Q: A glutamate stands out on an alanine-rich helix of the target, a bacterial DUF4440 domain-containing protein. What meets it?

Target: MTVFDQLRRLEPIFHTPAFGRTLDDFARRMTDDYWEVGASGTRYGRAEILAHLAASPPVDAGQAGWALSEAGIAELGGGTYLFTYALTQGGRRTRRATLWVRAGDDWQIRYHQGTLCGRASSSQL

Starting nanobody: QVQLQESGGGLVQAGGSLRLSCAASGNTERLKVMGWYRQAPGKEREFVAAITRGLVAQYADSVKGRFTISRDNAKNTVYLQMNSLKPEDTAVYYCASLFDEYWGQGTQVTVSS

A: With each chain numbered sequentially, that is target Glu48. The binder's framework Tyr37 hydrogen-bonds to it, while framework Phe47 lies against it and target Ala47. All structures and binding effects here are computed, not measured.

Q: Binder Lys32, in CDR1, grazes target Ala55 and Ser56. How does K32S change binding?

A: It sharply erodes predicted binding, leaving no reliable pose. Serine may lack the reach or charge needed, though such light contacts hardly explain the loss.

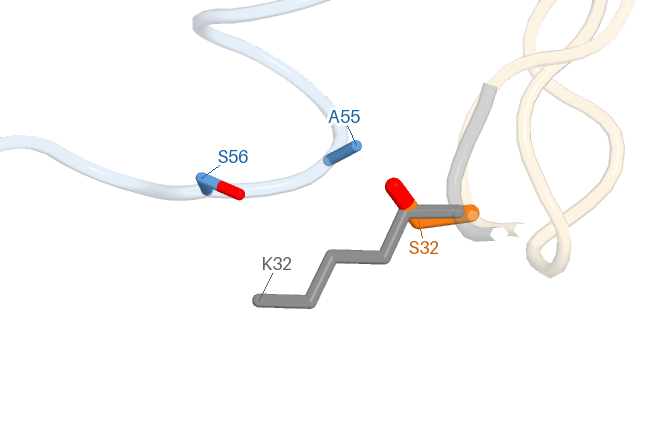
K32S near target Ala55 and Ser56, with the old side chain gray, the new one orange and target residues blue. Dashes in these pictures mark polar contacts in a single prediction; the text counts only contacts that most of the models share.

Q: Thr52, in CDR2, rests on target Ala55. Is T52F better, worse or equivalent?

A: Far worse, with no convincing modelled complex. The ring probably needs more room than the helix allows.

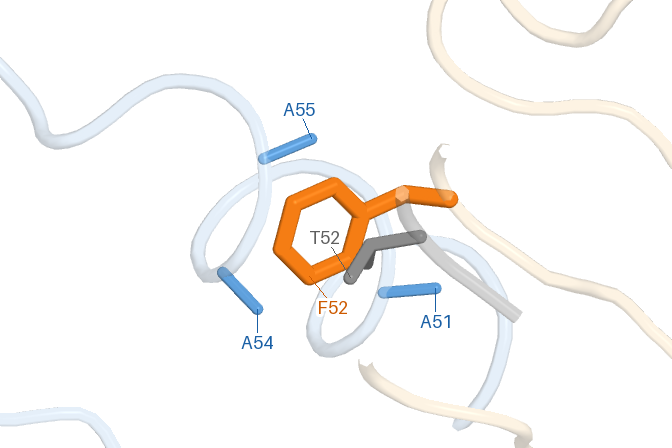
T52F beside target Ala51, Ala54 and Ala55.

Q: Phe99, in CDR3, contacts target Tyr44, Glu48, Ile49 and His52. Should I prioritize F99D?

A: Yes, predicted binding rises, making this candidate the running best. Asp99 only brushes target Ala55, but the binder shifts: Lys32 hydrogen-bonds to the Ala55 backbone, and Val33 settles on Ala54 and Ala55. Binder Thr52, Val56 and Leu98 lose their packing on target Ala55, Ala54 and Glu48, respectively. Removing the ring seems to permit a better seating.

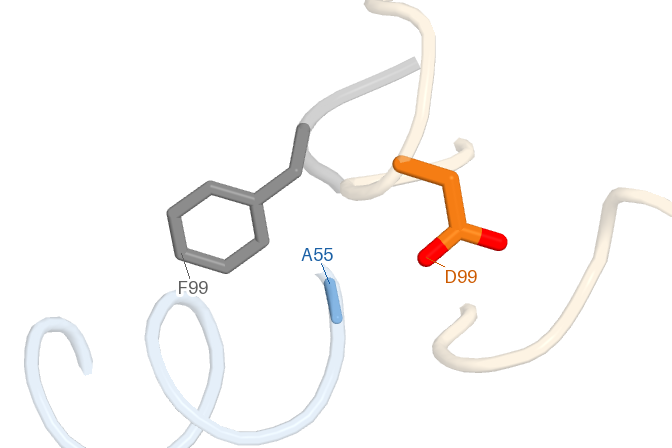
F99D near target Ala55, with the old binder laid onto the new pose.

Q: Lys32 now bonds to the target's Ala55 backbone. Does K32Y reduce affinity?

A: Yes, predicted affinity plunges, and the pose becomes uncertain. A stiff ring probably cannot aim a hydrogen-bond donor as flexible lysine can.

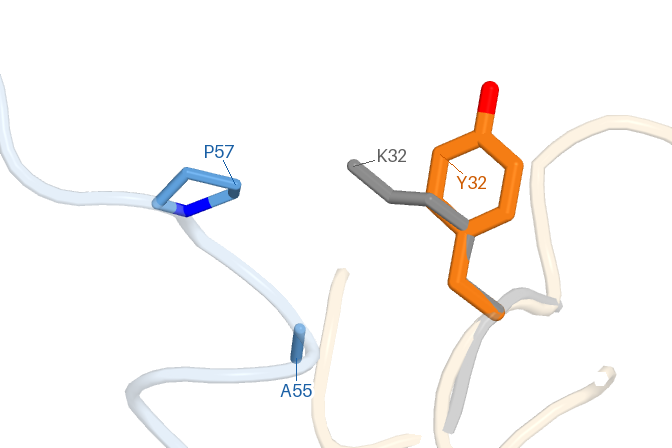
K32Y overlaid on the earlier pose, near target Ala55 and Pro57.

Q: Leu98, in CDR3, sits against target Ala51 and His52. Does L98S leave affinity intact?

A: No, predicted affinity drops steeply, with no dependable pose. Small, polar serine likely gives up hydrophobic cover over those residues.

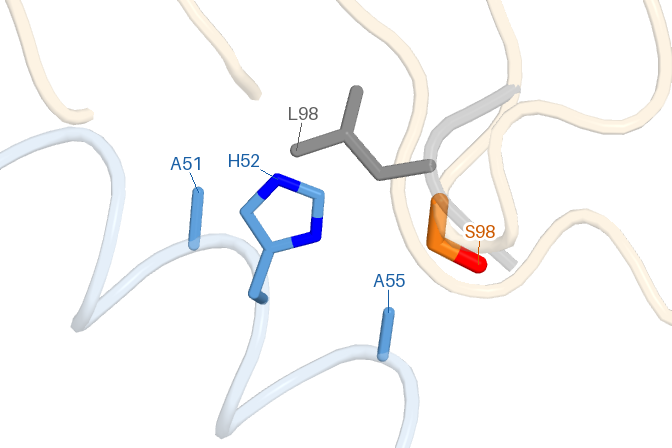
L98S overlaid on the earlier pose, near target Ala51, His52 and Ala55.

Q: What does K32W do, replacing the lysine bonded to target Ala55?

A: It badly weakens predicted binding, and no clear pose emerges. Tryptophan has a donor, but probably holds it too rigidly on a bulky, uncharged ring.

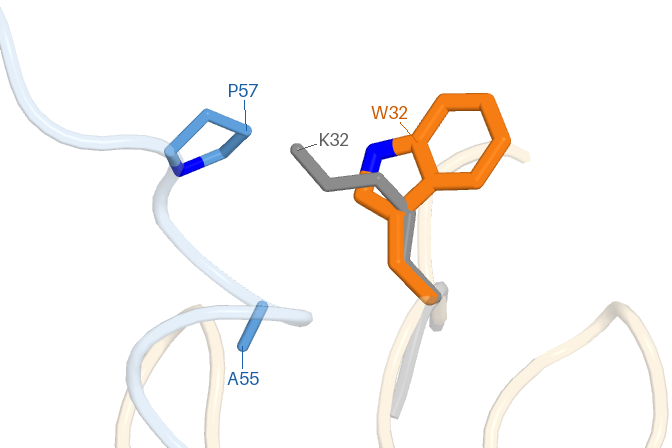
K32W overlaid on the earlier pose, near target Ala55 and Pro57.

Q: Val33, in CDR1, covers target Ala54 and Ala55. How would you rate V33I?

A: A much worse binder in prediction, lacking a credible pose. One extra carbon may be too much this close to the helix.

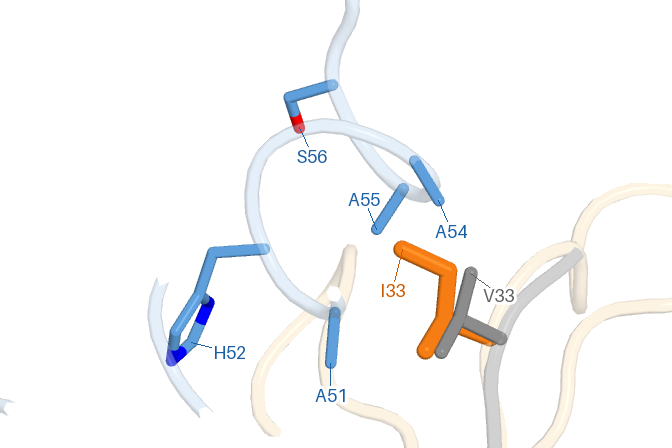
V33I overlaid on the earlier pose, near target Ala51, Ala54 and Ala55.

Q: Binder Ala50, in CDR2, just reaches target Ala51. Is A50Y worth prioritizing?

A: No, predicted binding falls drastically, without a settled pose. The light contact probably marks a narrow gap that tyrosine overfills.

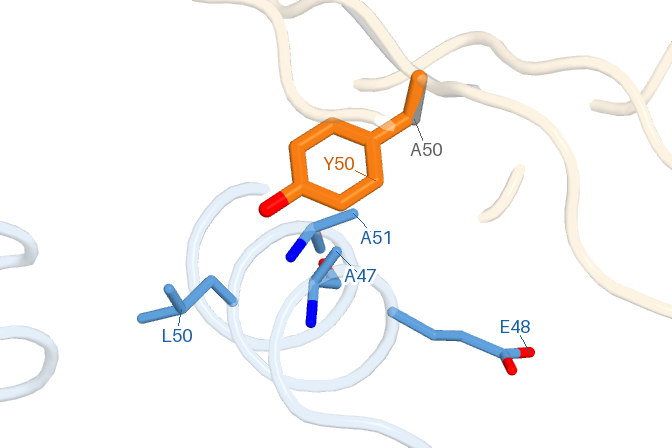
A50Y overlaid on the earlier pose, near target Ala47, Glu48, Leu50 and Ala51.

Q: Tyr59, in CDR2, skims target Ala47. Does Y59V lower affinity?

A: No, it raises predicted affinity and joins F99D in the running best. Valine skims Ala47 too, so the contacts do not explain the gain.

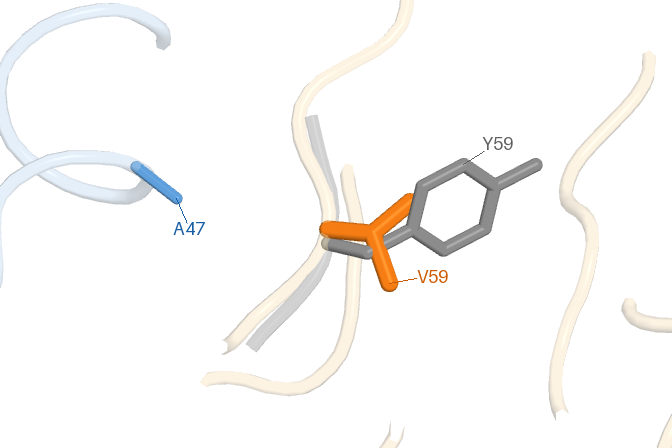
Y59V beside target Ala47.

Q: Arg30, in CDR1, has no lasting contact with the target. Does affinity hold with R30I?

A: No, predicted affinity falls a long way, and the pose is unresolved. Contacts offer no explanation; arginine might support the loop's shape.

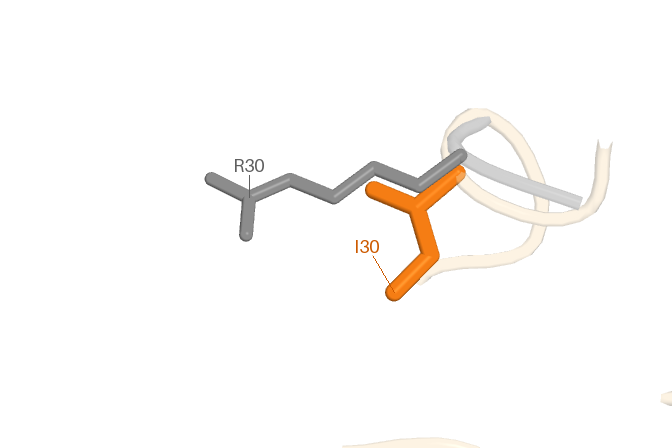
R30I overlaid on the earlier pose, with no target residue close enough to draw.

Q: Gln58, in CDR2, lies across target Ala47, Leu50 and Ala51. What is the effect of Q58N?

A: It severely erodes predicted binding, leaving no trustworthy pose. Asparagine is one carbon shorter and likely covers this nonpolar patch poorly.

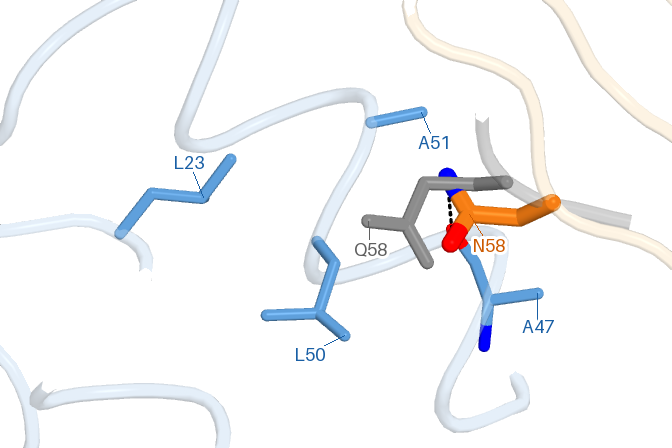
Q58N facing target Leu23, Ala47, Leu50 and Ala51.

Q: Asp99 lightly touches target Ala55. Evaluate D99N: better, worse or equivalent?

A: About equivalent in prediction, so Asp99 stays. Asparagine packs against Ala55 without clear benefit. This suggests F99D helped through losing the ring rather than gaining a charge.

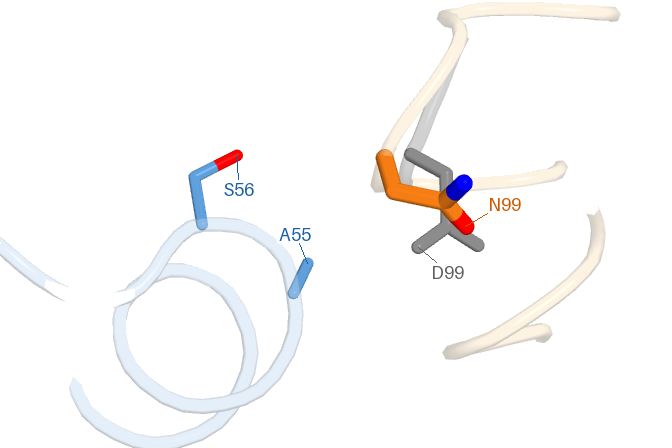
D99N near target Ala55 and Ser56.

Q: With Val59 present, Leu98 still meets target Ala51 and His52. Should I prioritize L98S here?

A: No, predicted binding again collapses, with no reliable pose. Leucine's nonpolar bulk appears necessary in both backgrounds.

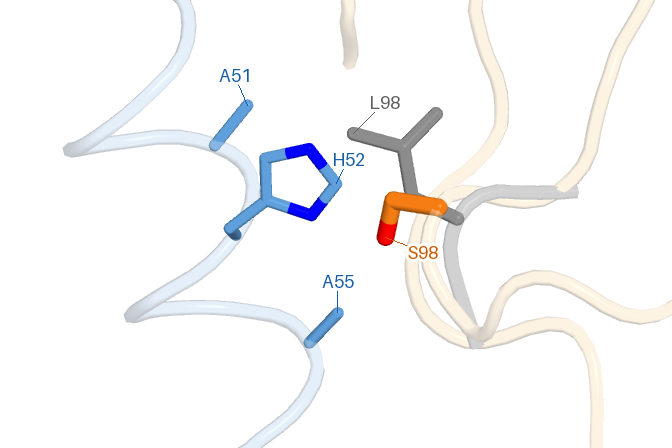
L98S in the Val59 design, overlaid on the earlier pose near target Ala51, His52 and Ala55.

Q: Thr52 now only grazes target Ala54. Does T52F reduce affinity in this setting?

A: Yes, greatly, and the prediction finds no convincing pose. Even after the shift, there seems to be no room for a ring.

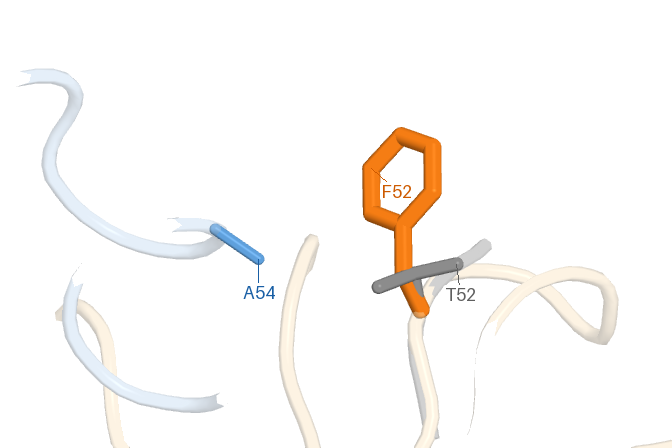
T52F overlaid on the earlier pose, near target Ala54.

Q: Does Q58F, replacing the glutamine over target Ala47, Leu50 and Ala51, leave affinity unchanged?

A: No, predicted affinity increases, and the running best now carries F99D+Y59V+Q58F. Phenylalanine keeps those contacts and adds target Leu23 and Ala54. Its broad face probably suits this patch of leucines and alanines.

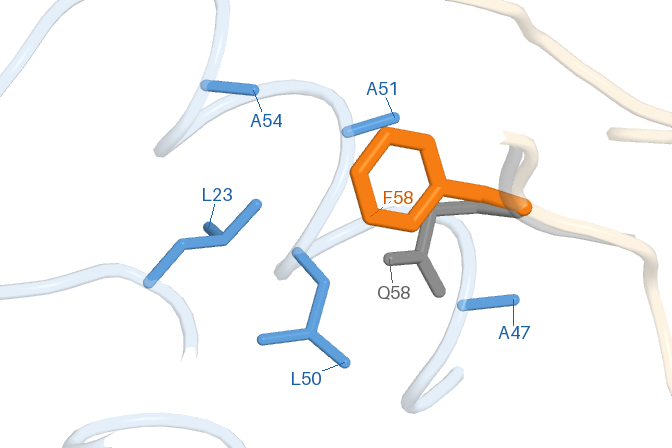
Q58F against target Leu23, Ala47, Leu50, Ala51 and Ala54.

Q: Lys32 still bonds to the target's Ala55 backbone. How does K32R change binding?

A: It leaves predicted binding about as is, so lysine stays. Arginine makes the same bond. Unlike serine, tyrosine and tryptophan, both are long, flexible and positive, which likely suits a backbone carbonyl near a helix's end.

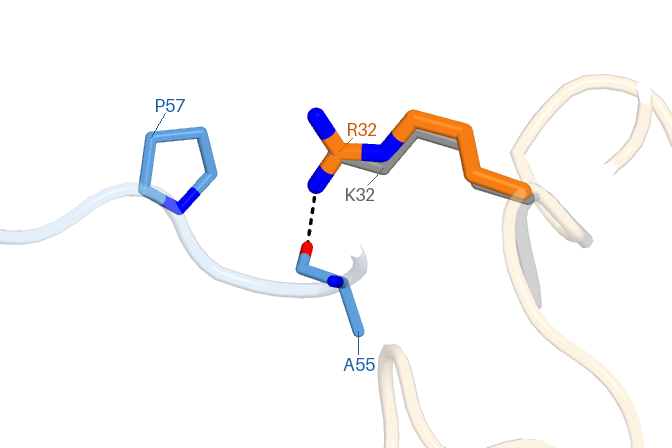
K32R near target Ala55 and Pro57.

Q: Val33 rests on target Ala54 and Ala55. Is V33P better, worse or equivalent?

A: A worse binder, as modelled. Proline retains only Ala55, Lys32 loses its backbone bond, and binder Phe47 loses contact with target Ala51. Proline's constrained backbone may distort CDR1.

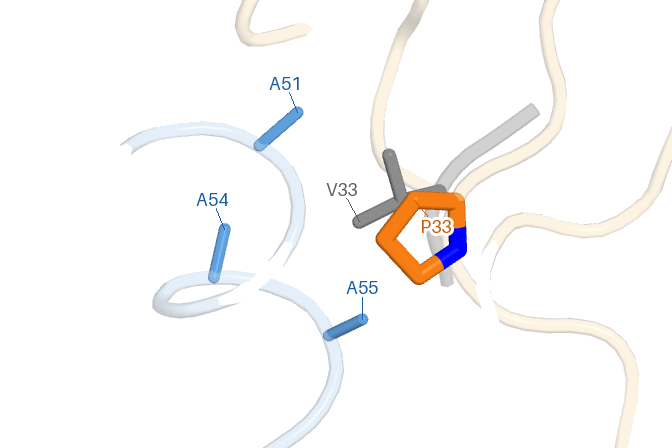
V33P beside target Ala51, Ala54 and Ala55.

Q: Thr52 sits just within reach of target Ala54. Should I prioritize T52I?

A: No, predicted binding falls. Isoleucine packs on Ala54, but Lys32's bond moves from the target's Ala55 backbone to that of Ala54. Added bulk may nudge the binder from its preferred fit, less severely than with phenylalanine.

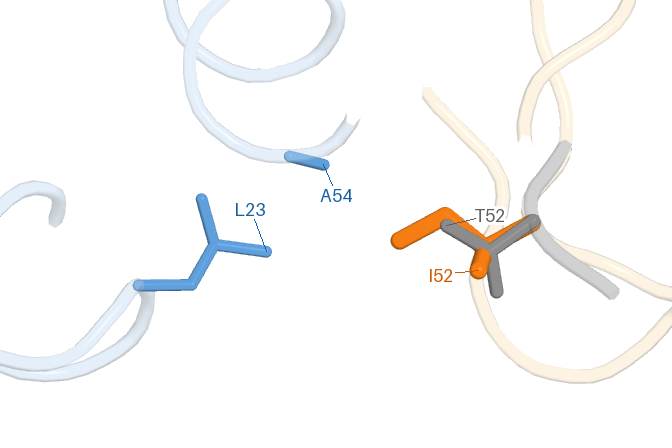
T52I near target Leu23 and Ala54.

Q: Binder Ala50 has only a faint contact with target Ala51. Does A50L reduce affinity?

A: Yes, predicted affinity drops sharply. Leucine presses on target Glu48 and Ala51, and the binder moves. Val33 and Thr52 now meet Ala51, Val33 leaves Ala54 and Ala55, and Lys32 trades its Ala55 bond for one to target Ser56. As with tyrosine, extra bulk apparently disrupts the seating.

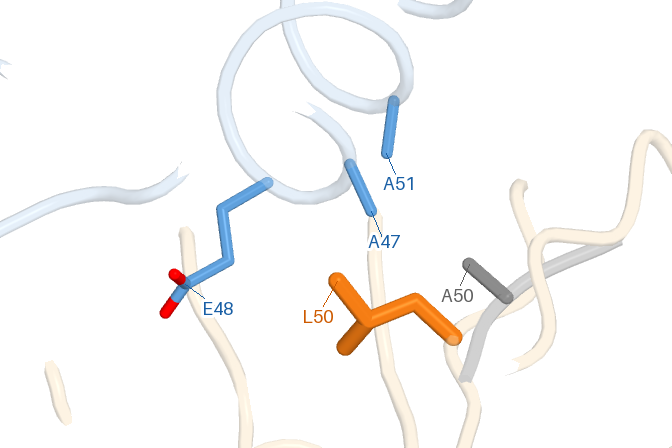
A50L beside target Ala47, Glu48 and Ala51.

Q: Which design is best overall?

A: The one with Q58F+Y59V+F99D. It is predicted to bind far better than the start, with a confidently modelled interface.

Its sequence: QVQLQESGGGLVQAGGSLRLSCAASGNTERLKVMGWYRQAPGKEREFVAAITRGLVAFVADSVKGRFTISRDNAKNTVYLQMNSLKPEDTAVYYCASLDDEYWGQGTQVTVSS

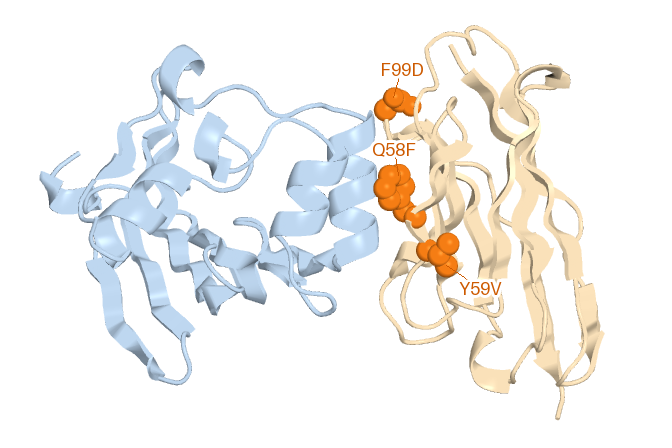
The final complex, with the target pale blue, the binder pale orange and side chains changed from the start as orange spheres.

Q: What does this target want from a binder?

A: The predictions favor a close, mostly nonpolar fit along its helix. Binder Phe58 spreads an aromatic face over target Leu23, Ala47, Leu50, Ala51 and Ala54. Hydrophobic Leu98 covers target Ala51 and His52, and compact Val33 fits Ala54 and Ala55. Lysine or arginine at binder position 32 bonds to the Ala55 backbone. Framework Tyr37 bonds to target Glu48, with Phe47 packing alongside, though neither framework residue is varied here.

They also favor a small polar residue at binder position 99, valine at 59 and keeping Arg30, the latter two for reasons the contacts leave open. They argue against enlarging binder residues 33, 50 or 52, proline at 33, serine or aromatics at 32, and shorter polar side chains at 58 or 98. Added contacts appear to help only when the rest of the binder stays seated.